# Mutating a nanobody against HPr

The target is the bacterial phosphocarrier protein HPr: MLSQEITIVNRLGLHARAAAQLVRMANEYPCDINLDKDGQISNAKSVMEVLMLGATSGTSLKISANGEKEDEALKAIIELFEARFNELE

The starting nanobody, numbered sequentially rather than by an antibody scheme: EVQVVESGGGLVQPGGSLRLSCAASGFSSSDIILDMAWYRQAPGNQHERVAIINIFGTTDYRDSVKGRFTISRDNAKNTGYLQMNSLKSEDTAVYYCATEALNLGSGYDIDDYWGQGTQVTVSS

Structure prediction before any mutation:
Amino acid sequence: MLSQEITIVNRLGLHARAAAQLVRMANEYPCDINLDKDGQISNAKSVMEVLMLGATSGTSLKISANGEKEDEALKAIIELFEARFNELE
Amino acid sequence: EVQVVESGGGLVQPGGSLRLSCAASGFSSSDIILDMAWYRQAPGNQHERVAIINIFGTTDYRDSVKGRFTISRDNAKNTGYLQMNSLKSEDTAVYYCATEALNLGSGYDIDDYWGQGTQVTVSS
């Protein structure tokens, strides 16, 4: 299992469109992927669970990946967060 | 067929108030409206997002409207609202409601739906 903390930098945070991109990326990998916001754990492969975090810009999350291709999965998801979910702000 | 229809626009004096409504209908029982947003467009300009609210009530506002506009939603009615107070001439625009909806059958696909707009005119 690998984990890394990340801070949300896009203005709207994990709103519908950003959550969908994250979930689409996470579903490309066979490993388990979870988001932890202050002890609230969400499956990164479920749009509704990701949205229920209510994670806004500036929120810190711990991302974990456990299983086959966990290294690639974690790297890809971190890059998506750092790219602001391809949003202009 | 999904429809998004705005209402509540009109002519108002500077400093006045208007409340816009956004009625979203025609969604199947497997569709969920995740985000509702208000955009506006004045002649000659690109449209700009004014406010957005997610299904859990988390909001974001354009800086020029913070403190004057309030977005809200009624999830049971699939209806959103924009309360506009302390209106200024620069708020004159066509206001559009936009929704982002999830179809539960897809798991993660988001579809966008837009209304035809309602005119707001702020003039003395």
């Amino acid at each position: 299992m690998l984990s890394q903390e990340i801070t949300i930098v896009n203005r709207l945070g994990l709103h519908a469109r950003a959550a969908a991109q994250l979930v689409r990326m996470a579903n490309e990998y066979p490993c388990d992927i979870n988001l932890d916001k202050d002890g609230q754990i969400s499956n990164a492969k479920s749009v509704m669970e990701v949205l229920m975090l209510g994670a806004t810009s500036g929120t810190s999350l711990k991302i974990s990946a456990n299983g086959e291709k966990e290294d690639e999965a974690l790297k890809a998801i971190i890059e998506l967060f750092e790219a602001r979910f391809n949003e202009l702000e | 067929e999904v429809q998004v229809v705005e209402s509540g626009g009109g002519l108002v004096q500077p400093g006045g108030s208007l409340r816009l409504s956004c009625a979203a209908s025609g969604f199947s029982s497997s569709d969920i409206i995740l985000d509702m947003a208000w955009y506006r467009q004045a002649p000659g300009n690109q449209h700009e997002r004014v406010a957005i609210i997610n299904i859990f009530g988390t909001t974001d506002y354009r800086d020029s409207v913070k403190g004057r506009f309030t977005i809200s939603r009624d999830n049971a009615k699939n209806t959103g609202y924009l309360q506009m107070n302390s209106l200024k001439s620069e708020d004159t625009a066509v206001y559009y409601c936009a929704t982002e909806a999830l179809n539960l059958g897809s798991g993660y696909d988001i579809d966008d739906y837009w209304g035809q707009g309602t005119q707001v005119t702020v003039s003395s």

All structures and binding outcomes here are computed predictions, not measurements.

## CDR3 and the target's helices

The binder's Ile110 rests against the target's Ala20. If the starting design acquires p.Ile110Glu, which way does predicted binding move?

Result: Downward, most likely. The variant has no reliable pose, but a charge plausibly suits this small nonpolar patch poorly. The starting sequence remains the working design.

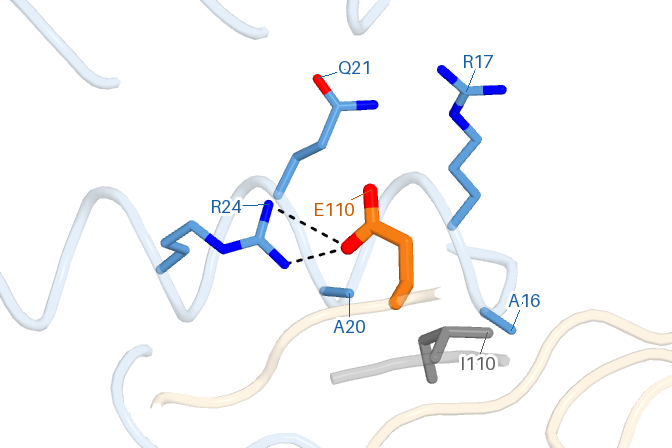
The p.Ile110Glu site, with the old side chain gray, the new one orange, and target residues including Arg17, Ala20 and Arg24 blue. In every panel, a dashed line is a polar contact in that particular model; the text counts only contacts that most of the models share.

The binder's Gly107 only grazes the target's Val47. Could p.Gly107Tyr cost the binder some grip?

Result: No, the predicted grip stays about the same. Tyrosine merely brushes target Val23 and Val47, perhaps burying too little to matter, and is not kept.

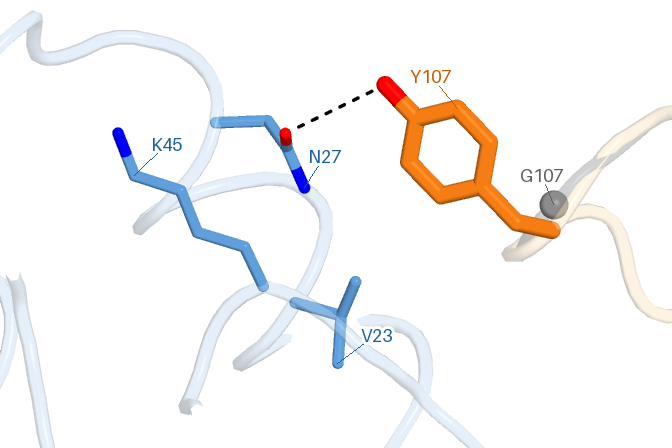
Mutation p.Gly107Tyr with target Val23, Asn27 and Lys45.

## Around the target's Ala16 and Ala20

In CDR1, Asp35 lies against the target's Ala16 and hydrogen-bonds to its backbone. How would binding shift with p.Asp35Thr?

Result: It is predicted to weaken. No dependable pose emerges; the short, neutral threonine may be a poorer partner for that backbone.

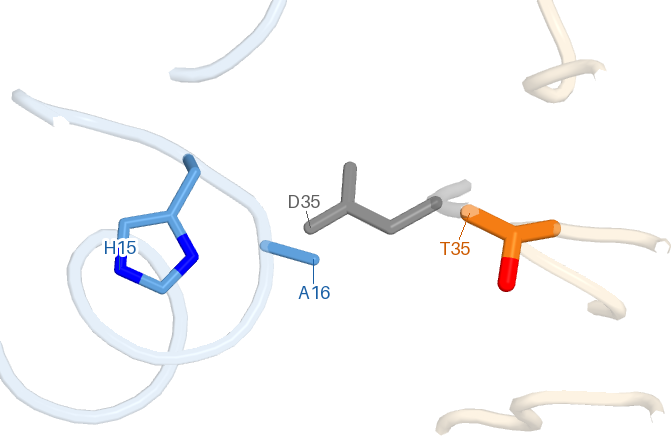
Mutation p.Asp35Thr beside target His15 and Ala16.

The binder's Ile33, in CDR1, has no stable target contact, while its Ile110 meets target Ala20. Is p.Ile33Val together with p.Ile110Val expected to enhance or reduce affinity?

Result: It is expected to enhance it, and both mutations enter the working design. Val33 still lacks a stable contact and Val110 still meets Ala20, so the contacts do not explain the gain, and neither mutation can take sole credit.

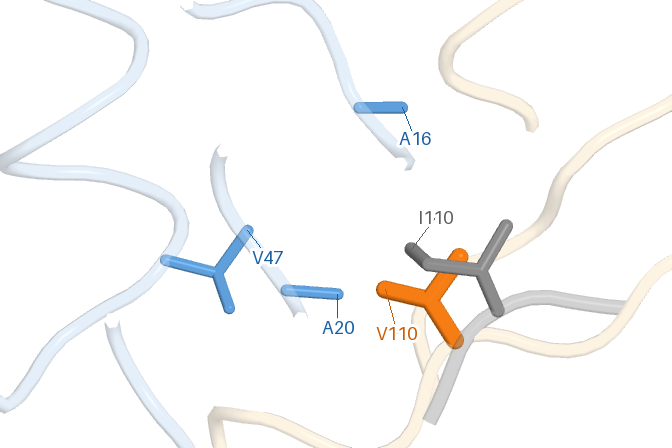
Mutation p.Ile110Val among target Ala16, Ala20 and Val47.

The binder's Asp35 still bonds to the backbone of target Ala16. Does p.Asp35His favour or disfavour binding?

Result: It strongly disfavours predicted binding. There is no trustworthy pose, though a bulky ring without negative charge may fit badly here.

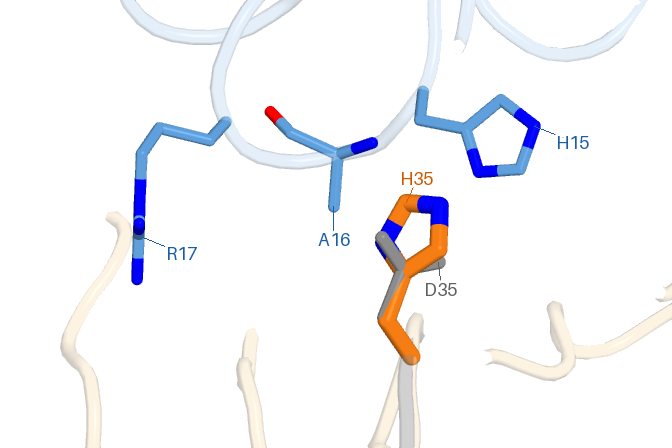
The p.Asp35His variant laid onto the earlier design's pose, with target His15, Ala16 and Arg17.

Suppose the working design acquires p.Asp35Ala, removing the carboxylate that bonds to target Ala16. Which way does binding move?

Result: Downward, the prediction says. The variant finds no convincing placement, and the missing hydrogen bond is a possible cause. Asp35 stays.

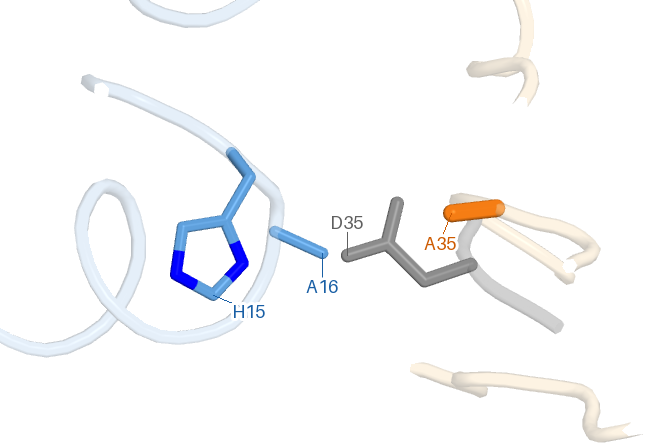
Mutation p.Asp35Ala next to target His15 and Ala16.

## CDR2 and the target's Leu12 loop

The binder's Asn54 makes no consistent contact with the target. Could p.Asn54Gln loosen the grip?

Result: No, the modelled grip tightens. Gln54 hydrogen-bonds to the backbone of target Leu12 and leans on His15, suggesting that one extra methylene brings the amide within reach. Target Met48 also trades contact with binder Leu102 for binder Phe56. The mutation joins the working design.

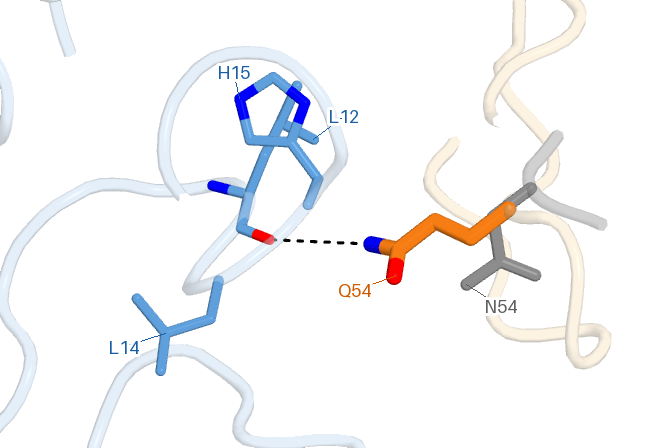
Mutation p.Asn54Gln with target Leu12, Leu14 and His15.

## The target's Val23 to Asn27 face

In CDR3, Tyr108 lies across target Val23, Arg24 and Asn27. How would binding shift with p.Tyr108Asn?

Result: Predicted binding hardly shifts. Asn108 touches target Val23 and Val47 and hydrogen-bonds to the backbone of Lys45 and Val47. Binder Glu100 and Leu102 gain contacts with target Ala16 and Met48 respectively, but binder Asp109 loses its salt bridge to Arg24. Gains and losses may cancel, and Tyr108 stays.

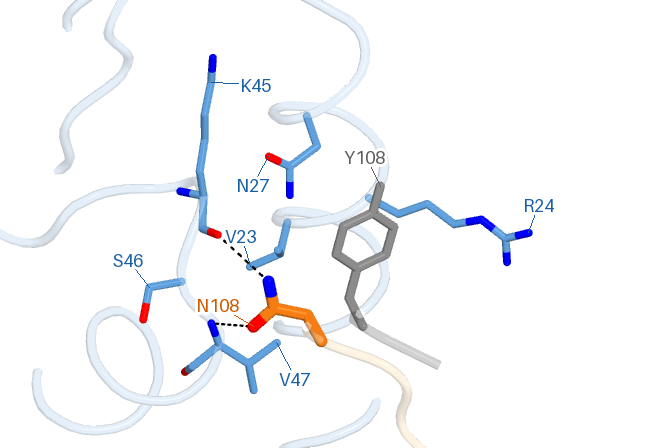
Mutation p.Tyr108Asn among target Val23, Arg24, Asn27, Lys45 and Val47.

## Along the target's Arg11 to Arg17 stretch

The binder's Asp35 now hydrogen-bonds to target His15 as well as the Ala16 backbone, and Leu102 in CDR3 sits against target Val47. Should p.Asp35Ala with p.Leu102Gly enhance or reduce affinity?

Result: It is expected to do neither. Ala35 only skims Ala16, Gly102 has no lasting contact, and binder Leu34 leaves target Leu51. Binder Gln54 moves its hydrogen bond from the target's Leu12 backbone to that of Ala16. These contacts do not readily explain the tolerance, and neither mutation is kept.

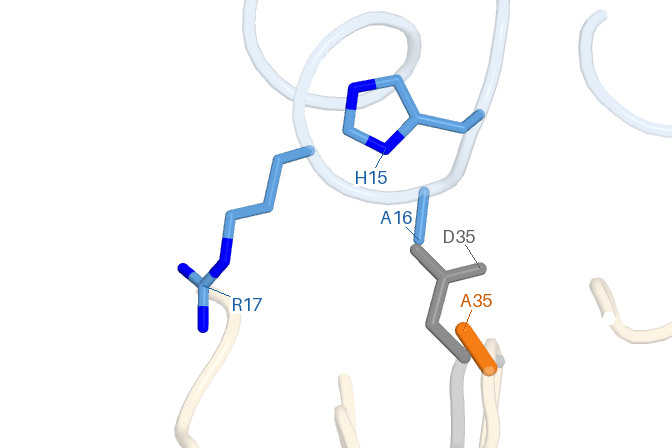
Mutation p.Asp35Ala with target His15, Ala16 and Arg17.

The working design's Gln54 bonds to the target's Leu12 backbone and touches His15. Does p.Gln54Glu favour or disfavour binding?

Result: It heavily disfavours computed binding, leaving no reliable pose. Glutamate has a similar shape but lacks the amide's hydrogen-bond donor, which a backbone carbonyl would need. That loss, or the added charge, may be responsible.

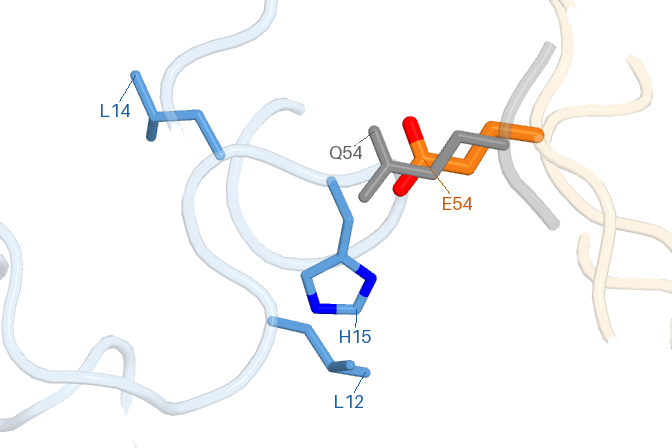
Mutation p.Gln54Glu beside target Leu12, Leu14 and His15.

Binder Asp35 and Gln54 both contact target His15 and the nearby backbone. If the working design acquires p.Asp35Ala and p.Gln54Glu together, which way does binding move?

Result: Sharply downward, as modelled. Glu54 touches target His15 and bonds to the Ala16 backbone, Ala35 scarcely reaches Ala16, and framework Arg49 loses its salt bridge to target Glu89. An acid at position 54 apparently cannot stand in for the original pair.

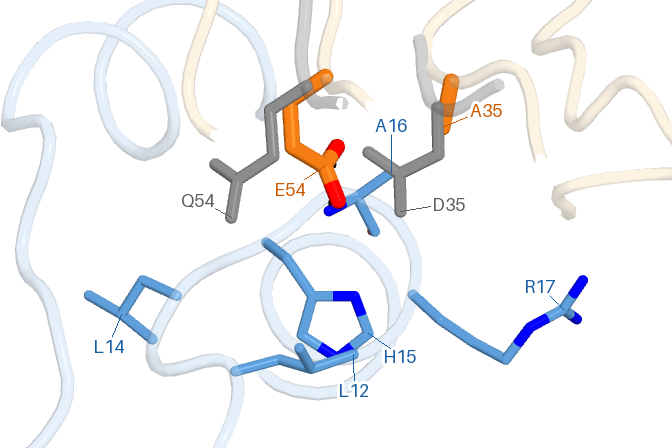
Mutations p.Gln54Glu and p.Asp35Ala with target Leu12, His15, Ala16 and Arg17.

Thr58 in CDR2 lightly touches target Thr56, while binder Asp35 holds target His15 and Ala16. Could p.Asp35Ala with p.Thr58Ile cost some grip?

Result: Yes, the predicted grip loosens greatly. Ile58 settles against target Gly54 and Thr56, and binder Tyr108 adds a backbone hydrogen bond to target Arg24. However, Ala35 has no stable contact, binder Arg49 leaves target Leu12, and binder Glu100 loses its salt bridge to Arg17. This pair alone cannot show which mutation is responsible.

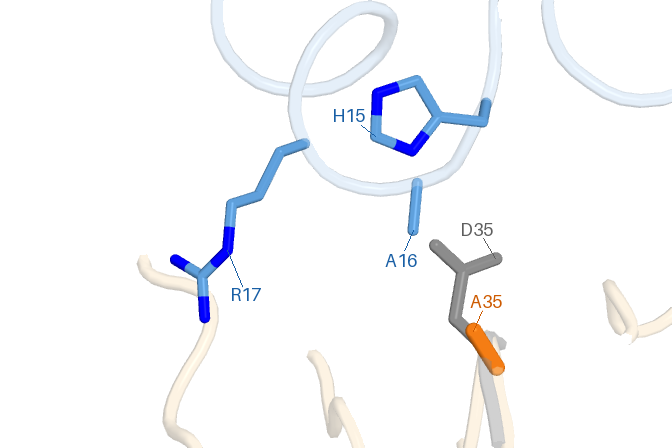
The p.Asp35Ala site facing target His15, Ala16 and Arg17.

With Gln54 in place, how would binding shift if p.Asp35Ala alone removed the aspartate's bonds to target His15 and Ala16?

Result: It is predicted to weaken greatly. Ala35 grazes Ala16, binder Gln54 switches from the target's Leu12 backbone to Ala16, and binder Asp60 loses packing against target Arg11. Target Arg17 gains contact with binder Val110 but loses its bridge to Glu100. A large drop therefore needs no mutation at 54 or 58. By comparison, p.Leu102Gly seems to offset the alanine, possibly because a more flexible CDR3 preserves that bridge.

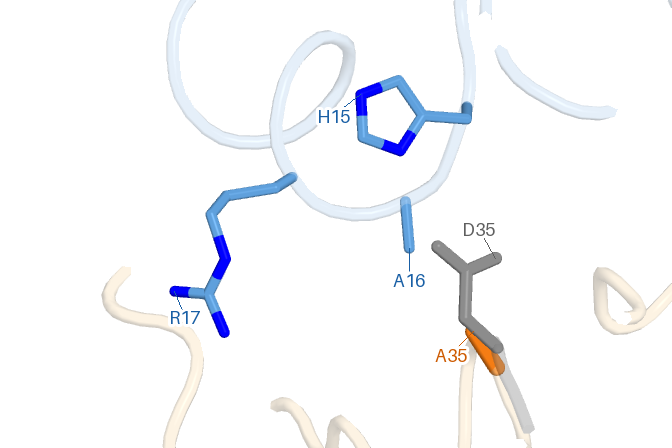
Mutation p.Asp35Ala near target His15, Ala16 and Arg17.

Asp60 in CDR2 nestles against target Arg11 and Leu12, forming a salt bridge with the arginine. Is p.Asp60Pro expected to enhance or reduce affinity?

Result: It is expected to reduce it severely, and no dependable pose remains. Proline removes the charge and constrains the backbone; either could explain the drop.

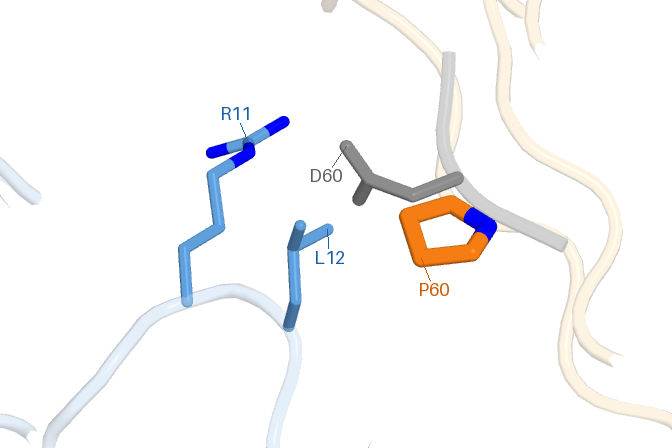
Mutation p.Asp60Pro with target Arg11 and Leu12.

Mutation p.Asp35Asn puts an amide in place of the carboxylate bonded to target His15 and Ala16. Does it favour or disfavour binding?

Result: It strongly disfavours predicted binding, with no convincing pose. Since asparagine nearly matches aspartate in size, the charge or the paired acceptor oxygens probably matter. The working design is unchanged.

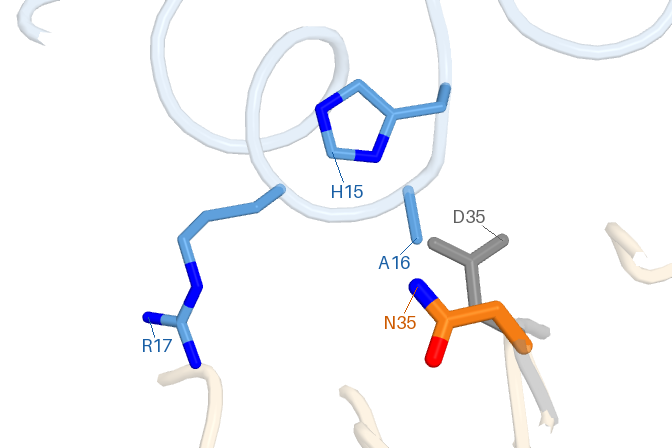
Mutation p.Asp35Asn beside target His15, Ala16 and Arg17.

## CDR3 and the target's Val47

The binder's Leu102 rests on target Val47. If the working design acquires p.Leu102Ile, which way does binding move?

Result: Upward, according to the prediction, and the mutation is kept. Ile102 itself only brushes Val47, but binder Ile55 now meets target Leu51, and binder Tyr108 hydrogen-bonds to target Asn27. The benefit may be indirect, with the differently branched side chain letting the loops settle better.

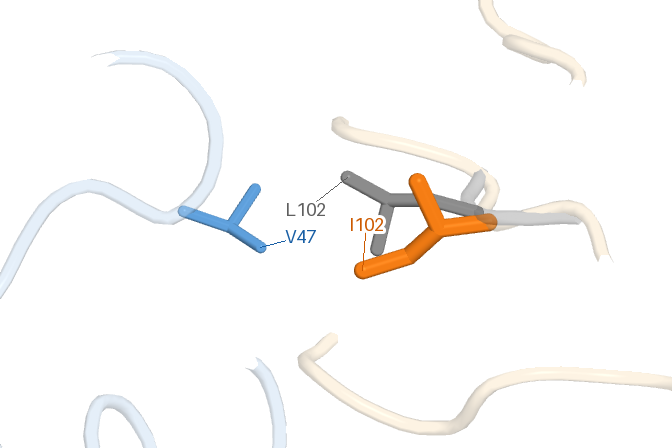
Mutation p.Leu102Ile next to target Val47.

## The whole interface

The best design carries p.Ile33Val, p.Asn54Gln, p.Leu102Ile and p.Ile110Val: EVQVVESGGGLVQPGGSLRLSCAASGFSSSDIVLDMAWYRQAPGNQHERVAIIQIFGTTDYRDSVKGRFTISRDNAKNTGYLQMNSLKSEDTAVYYCATEAINLGSGYDVDDYWGQGTQVTVSS

It is predicted to bind far better than the starting nanobody, with moderate confidence in the modelled interface.

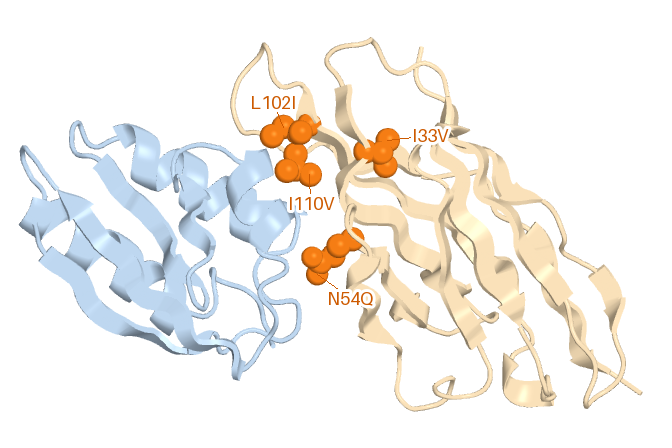
The final complex, with the target pale blue, the binder pale orange, and side chains that differ from the start as orange spheres.

The predictions favour precise polar partners along the target's Arg11 to Arg17 stretch: aspartate at binder position 35 for His15 and the Ala16 backbone, glutamine at 54 for the Leu12 backbone, and aspartate at 60 for Arg11. Binder Glu100 and Asp112 pair with target Arg17, and binder Asp109 with Arg24. The binder's nonpolar Ile32, Leu34, Ile55 and Phe56 cover the target's Met48, Leu51 and Met52 patch. These CDR3 acids and nonpolar residues are untested by mutation.

Elsewhere, the predictions favour isoleucine at binder position 102 and valines, tested only together, at 33 and 110, while 107 and 108 tolerate the substitutions tried. They argue against glutamate at 54 or 110, proline at 60, and replacing Asp35, whose loss is tolerated only alongside glycine at 102.